Designing a minibinder against PTS sugar transporter subunit IIA

The target is subunit IIA of a phosphotransferase system (PTS) sugar transporter from a Spirochaetales bacterium. The binder is a helical miniprotein of 94 residues.

Target sequence: MDITKYLSKECILFIEDTQDRGRVLELLIEAAHRAGKVKDKLRFAEVVAARELIVSTGIGVGVAVPHAKLKTLDSFFIALGIMKKGVDWEAIDGQPVTLVFLIGGPEYNQKEYLHILAQIVQVVKNTDKREKLRNAQTPEEVLSLLSS

Starting binder sequence: DDDFDPEEYFIILMQVYALLLFEYYESNDDDDDDDDDDDDDDEEFIKELLIDFVNTFNPLVDQFLKSGNEYAIKIIKKFKKKYKDLYEKIQALQ

The target's site combines hydrophobic residues from loops (Val55, Ile59, Val61, Ile92) and a helix (Leu114, Leu117, Val121, Val124) with charged residues such as Arg51, Lys69, Asp93 and Arg130. The starting binder meets it mainly through helix 1, with support from helices 2 and 3. All structures and effects described here come from computation, not from laboratory measurement. Each variant is compared with the parent, the best design at that point, and every swap is in the binder.

1. With tryptophan in place of both Lys78 and Phe79, predicted binding is reduced. In the parent, these helix 3 neighbors both rest against the target's Ile92. The variant cannot be placed reliably on the target, so its contacts are unknown, but two bulky indole rings may be too much to fit around one loop residue. The parent stays.

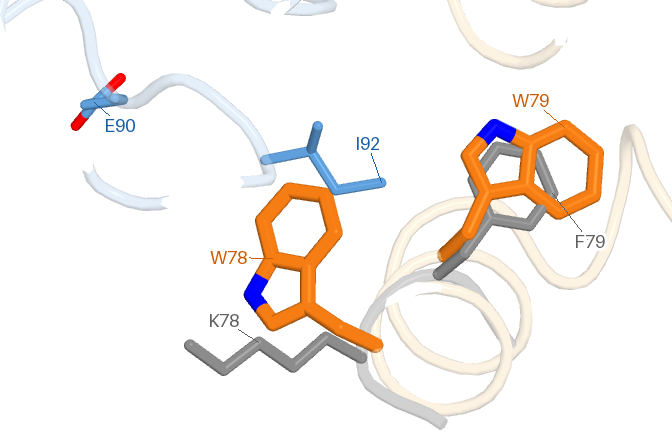
Tryptophan in place of Lys78 and Phe79 near target Glu90 and Ile92, with old side chains gray, new ones orange and target residues blue. Here and below, any dashes link polar atoms that lie close in one sampled model; the text counts only contacts that most of the models share.

2. Methionine in place of Glu23, together with tryptophan in place of Phe45, is predicted to be deleterious. Glu23, on helix 1, forms salt bridges with target Arg51 and Lys69 and a hydrogen bond with His67, while Phe45, on helix 2, lies against target Lys111 and His115. The new arrangement is uncertain. Methionine cannot pair with positive charges, a plausible cost, though the larger ring could also contribute. Neither swap is kept.

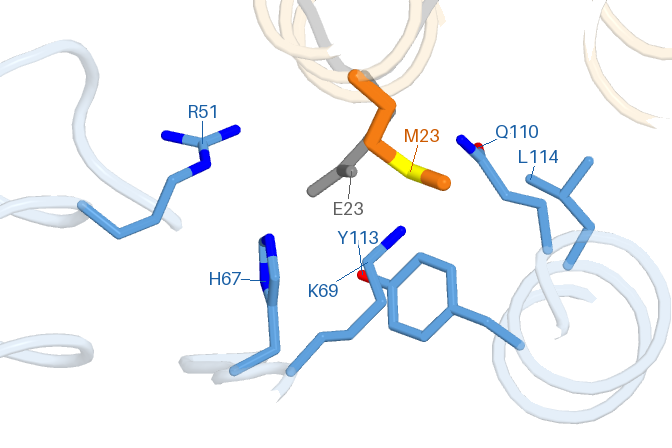
Methionine in place of Glu23, with target Arg51, His67, Lys69 and Tyr113.

3. Asparagine in place of Asp38 and valine in place of Leu49 make the modelled interaction stronger. Both sit in helix 2. Position 38 has no lasting contact before or after, and valine touches target Leu114 just as leucine does. The pair removes a negative charge and shortens a side chain, but the contacts do not explain the gain. This variant becomes the parent.

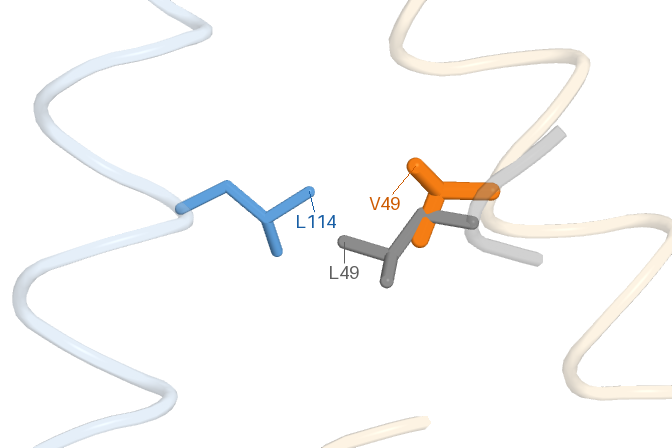
Valine in place of Leu49, beside target Leu114.

4. With serine in place of Glu8, predicted affinity falls. This helix 1 glutamate leans on target Val61, hydrogen-bonds to Thr127 and forms a salt bridge with Arg130. The variant yields no dependable model, but serine is short and uncharged, so the position probably needs glutamate's reach, its charge or both. Glu8 stays.

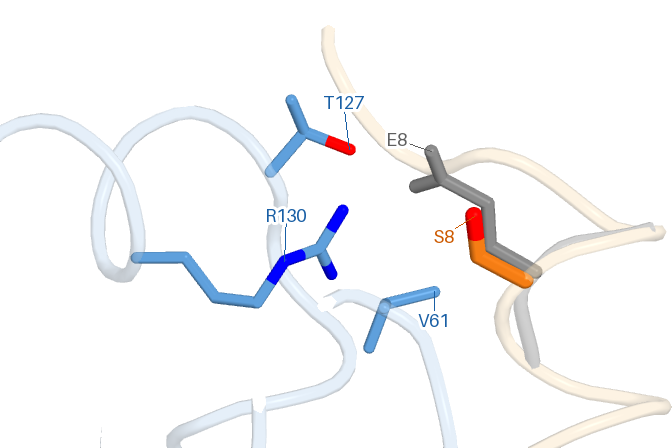
Serine in place of Glu8, with target Val61, Thr127 and Arg130.

5. Alanine in place of Leu19 sharply reduces predicted binding. Leu19 extends from helix 1 to the target's loop residue Thr57. How the variant would sit is unclear, but trimming leucine to a methyl group likely leaves a gap in the interface. The parent is retained.

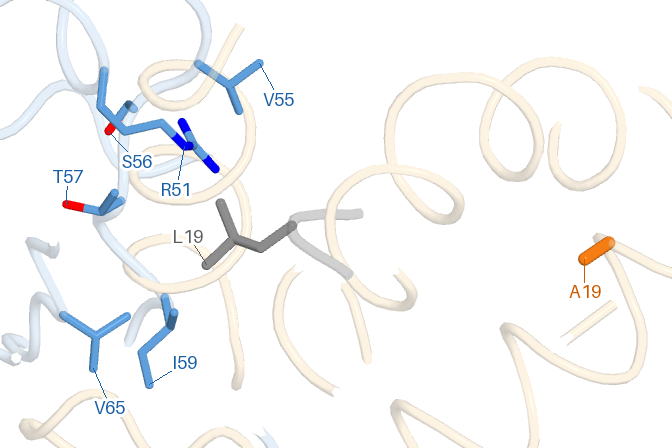
Alanine in place of Leu19, overlaid on the parent's pose, with target Val55, Thr57 and Ile59.

6. The modelled interaction gets much weaker with phenylalanine in place of both Leu19 and Leu20. In the parent, Leu19 meets target Thr57, and Leu20 meets target Leu114 and Leu117. No trustworthy placement emerges for the variant. Phenylalanine is also hydrophobic, so the size and shape of the rings are the likelier trouble, although either swap could be responsible. Both are dropped.

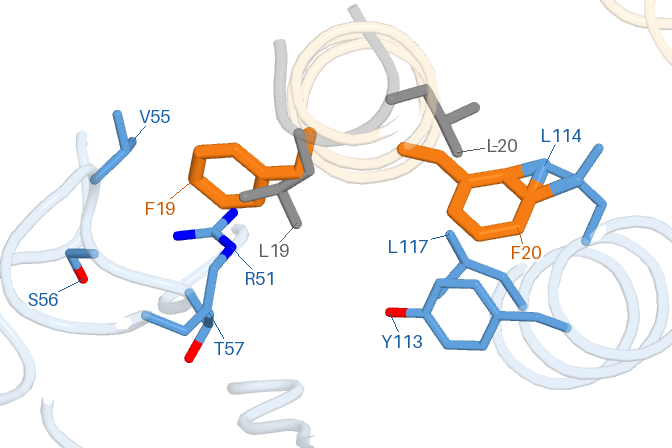
Phenylalanine in place of Leu19 and Leu20, with target Thr57, Leu114 and Leu117.

7. This variant has tyrosine in place of Glu8, tryptophan in place of Asn38 and asparagine in place of Tyr71, and predicted affinity falls steeply. In the parent, Asn38 has no stable partner on the target, and Tyr71, on helix 3, only grazes target Asp93. The new contacts are unresolved. Tyrosine cannot supply Glu8's salt bridge to target Arg130, which fits the serine result, but the three effects cannot be separated. None is kept.

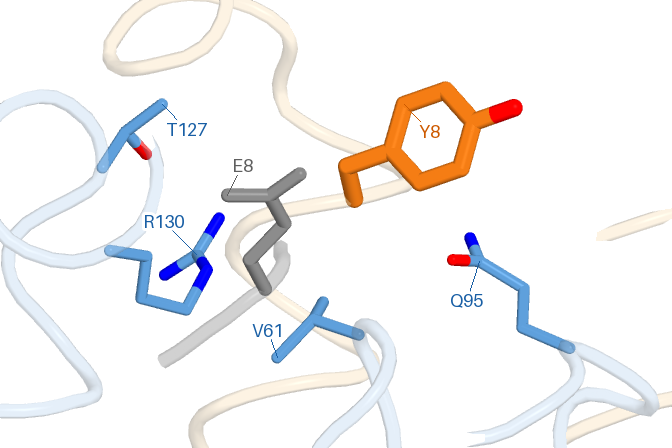
Tyrosine in place of Glu8, with target Val61, Thr127 and Arg130.

8. Methionine in place of Phe4 and leucine in place of Ile11 reduce predicted binding. Phe4, in the opening loop, rests on target Lys125, and Ile11, in helix 1, on target Asp93. Both swaps preserve hydrophobic character, which suggests that shape matters at one position or both, though the variant's model is too uncertain to show how. The parent stands.

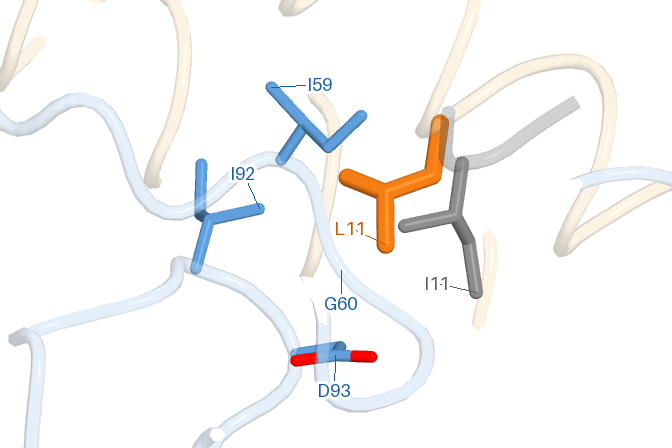
Leucine in place of Ile11, with target Ile59, Ile92 and Asp93.

9. With isoleucine in place of Leu19, predicted affinity rises. Either side chain contacts target Thr57. Elsewhere, the binder's Gln15 and Lys78 gain hydrogen bonds to the target backbone at Ser56 and Ile92, respectively, and Phe22 gains contact with target Arg51, while Phe79 leaves target Ile92. Isoleucine has leucine's volume but branches nearer the backbone, which may let the helix settle more snugly. The swap is carried forward.

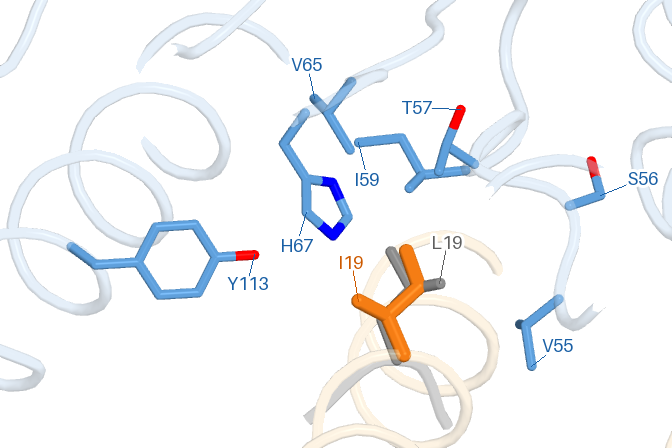
Isoleucine in place of Leu19, with target Val55, Ser56, Thr57 and Ile59.

10. Asparagine in place of Phe22, leucine in place of Ile46 and lysine in place of Leu86 are together predicted to be beneficial. On helix 1, Phe22 covers target Arg51, Ile54 and Val55, whereas asparagine keeps only Val55. On helix 2, position 46 shifts from target Gln110 to Leu114, a more hydrophobic partner. On helix 4, lysine lies against target Val55, which Leu86 only brushes. These closer fits may outweigh the lost ring, but no swap is tested alone. All three enter the parent.

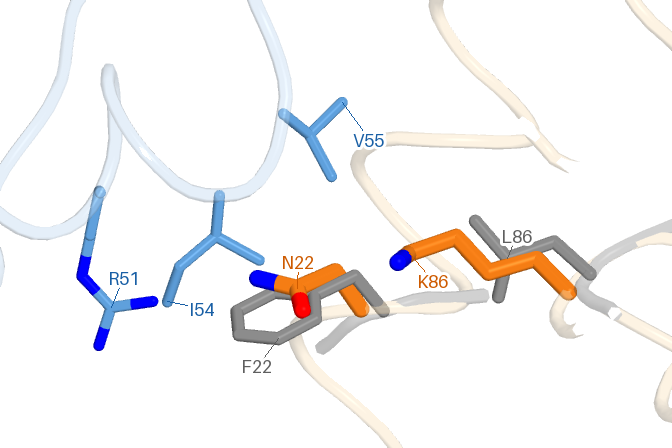
Asparagine in place of Phe22 and lysine in place of Leu86, with target Arg51, Ile54 and Val55.

11. With tyrosine in place of Phe4, aspartate in place of Ile11 and tyrosine in place of Asp42, predicted binding is greatly reduced. In the parent, Phe4 touches target Lys125, Ile11 touches target Asp93, and Asp42, on helix 2, hydrogen-bonds to the backbone of target Gln110. The variant finds no convincing orientation. Repulsion between the new aspartate and target Asp93 is one possible cause, and the tyrosines may also fit poorly. The set is discarded.

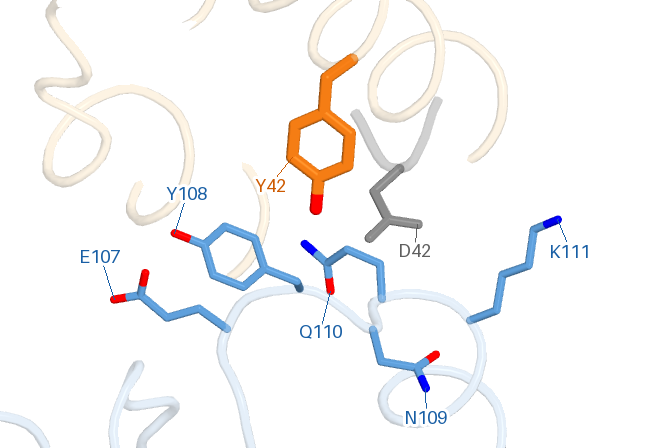
Tyrosine in place of Asp42, overlaid on the parent's pose, with target Asn109, Gln110 and Lys111.

12. Glutamate in place of Asp42 and threonine in place of Ile75 weaken the modelled interaction. Glutamate keeps the backbone hydrogen bond to target Gln110 and also reaches Asn109. On helix 3, threonine retains target Ile92 but loses Asp93, and the binder's Lys82 lets go of target Glu90 and Ile92. The lost contacts suggest a looser helix 3, without isolating either swap. The parent is unchanged.

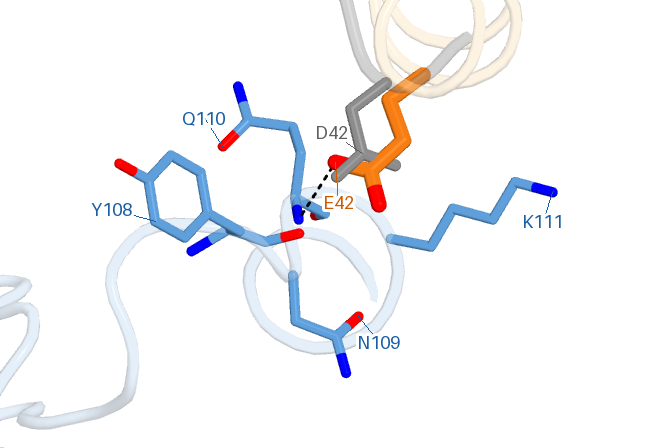
Glutamate in place of Asp42, with target Asn109 and Gln110.

13. With asparagine in place of Asp1 and serine in place of Tyr17, predicted binding is greatly improved. The first residue only skims target Asn126 in either form, and position 17, in helix 1, makes no persistent contact. The binder's Ile19 gains target Val55, but Ile12 leaves target Lys125, and Asp3 and Asp42 lose hydrogen bonds to the target backbone at Thr127 and Gln110. These contacts do not account for so large a gain. Both swaps are carried forward.

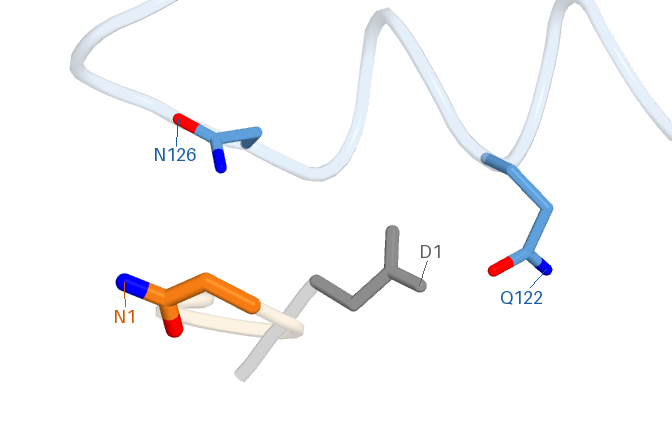
Asparagine in place of Asp1, with target Gln122 and Asn126.

14. Glutamine in place of Glu26, leucine in place of Ser27 and lysine in place of Asp39 are predicted to be roughly neutral as a set. Position 26, on helix 1, loses its salt bridge with target Arg51, and the other two have no regular contact before or after. The bridge may be worth little, or the other swaps may offset its loss. The parent stays.

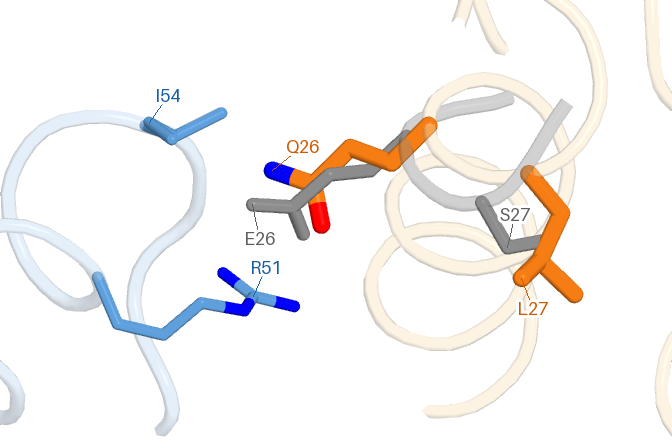
Glutamine in place of Glu26 and leucine in place of Ser27, with target Arg51 and Ile54.

15. When glutamine in place of Glu26 comes with tyrosine in place of Phe79, predicted affinity falls sharply. Glutamine trades the salt bridge with target Arg51 for a hydrogen bond, and tyrosine touches target Ile92, as Phe79 does in this parent. The binder's Ile19 loses target Val55, Leu20 loses target Leu117, and Tyr83 loses its hydrogen bond to the backbone of target Ser56. Since glutamine is tolerated in variant 14, the added hydroxyl is the likelier cause, though it is not tested alone. Neither swap is adopted.

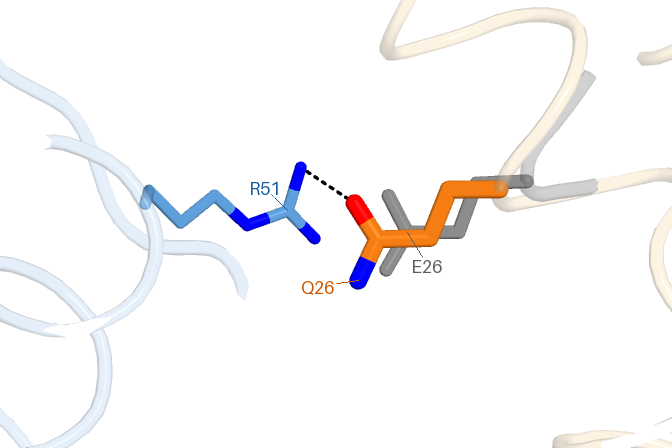
Glutamine in place of Glu26, beside target Arg51.

16. Valine in place of Leu20, with phenylalanine in place of Ile90, is predicted to be deleterious. Leucine spans target Leu114 and Leu117, while the shorter valine reaches only Leu114, and the binder's Ile19 slips off target Val55. Position 90, on helix 4, has no sustained contact either way. Thinner packing along helix 1 is a reasonable reading, though an indirect effect of phenylalanine remains possible. The parent is retained.

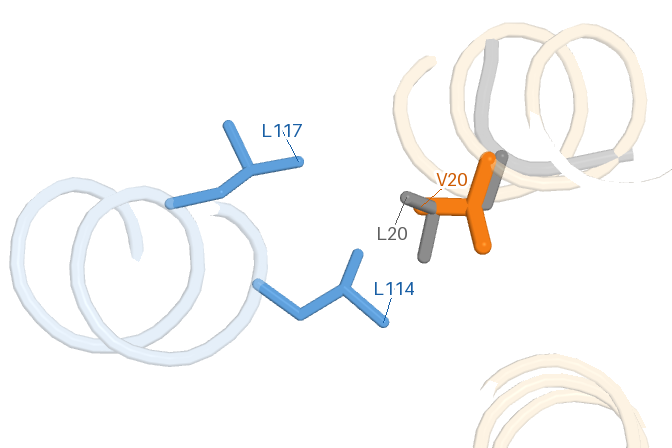
Valine in place of Leu20, with target Leu114 and Leu117.

17. With tyrosine in place of Ile75, the modelled interaction gets weaker. Tyrosine keeps the contacts with target Ile92 and Asp93 and adds a hydrogen bond to the Asp93 backbone. The binder's Ile12 regains target Lys125, but Val16 loses target Leu117 and Ile19 loses target Val55. The larger ring may shift the binder, costing more in helix 1 packing than the new bond returns. Ile75 stays.

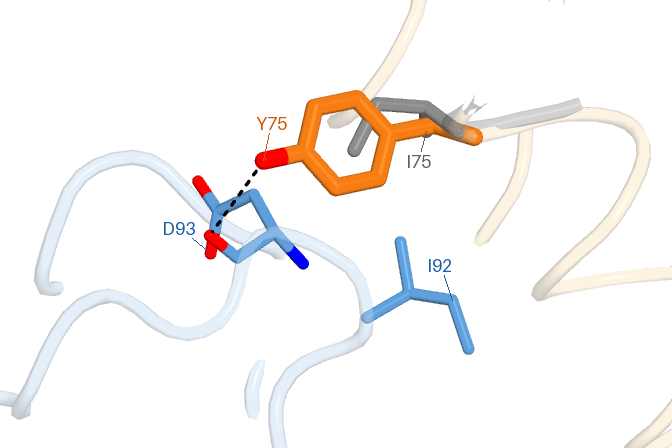
Tyrosine in place of Ile75, with target Ile92 and Asp93.

The best design overall is variant 13, with predicted binding far stronger than the starting binder's. It carries the new residues Asn1, Ser17, Ile19, Asn22, Asn38, Leu46, Val49 and Lys86.

Final binder sequence: NDDFDPEEYFIILMQVSAILLNEYYESNDDDDDDDDDNDDDDEEFLKEVLIDFVNTFNPLVDQFLKSGNEYAIKIIKKFKKKYKDKYEKIQALQ

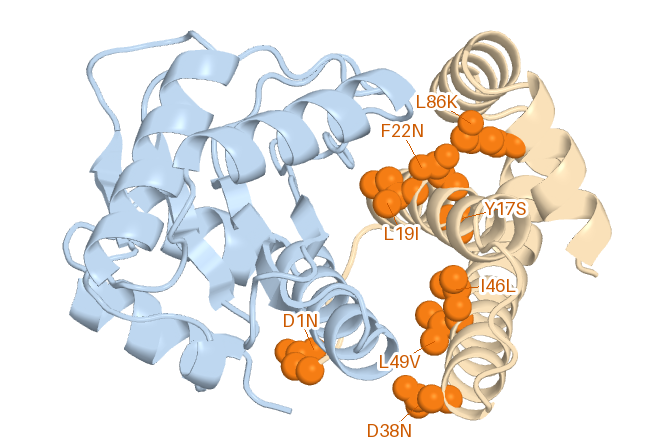
The final complex, with the target pale blue, the binder pale orange and side chains that differ from the start as orange spheres.

For this target, the predictions favor an aliphatic face on binder helix 1, made of Ile12, Val16, Ile19 and Leu20. Isoleucine is the best residue tried at position 19, against target Val55 and Thr57, and leucine at position 20 spans target Leu114 and Leu117. Glutamates flank this face, with Glu8 paired to target Arg130 and, on less direct evidence, Glu23 to target Lys69 and His67. On helix 3, the predictions favor keeping Ile75, Lys78 and Phe79 around target Ile92.

They disfavor alanine at position 19, loss of the glutamate at position 8 and tyrosine at position 75. Combined swaps also argue against aromatic rings at positions 19 and 20, an acid at position 11 and larger rings at position 79. At this site, a medium-sized side chain that preserves the surrounding packing is expected to serve better than one that merely adds bulk or a hydrogen bond.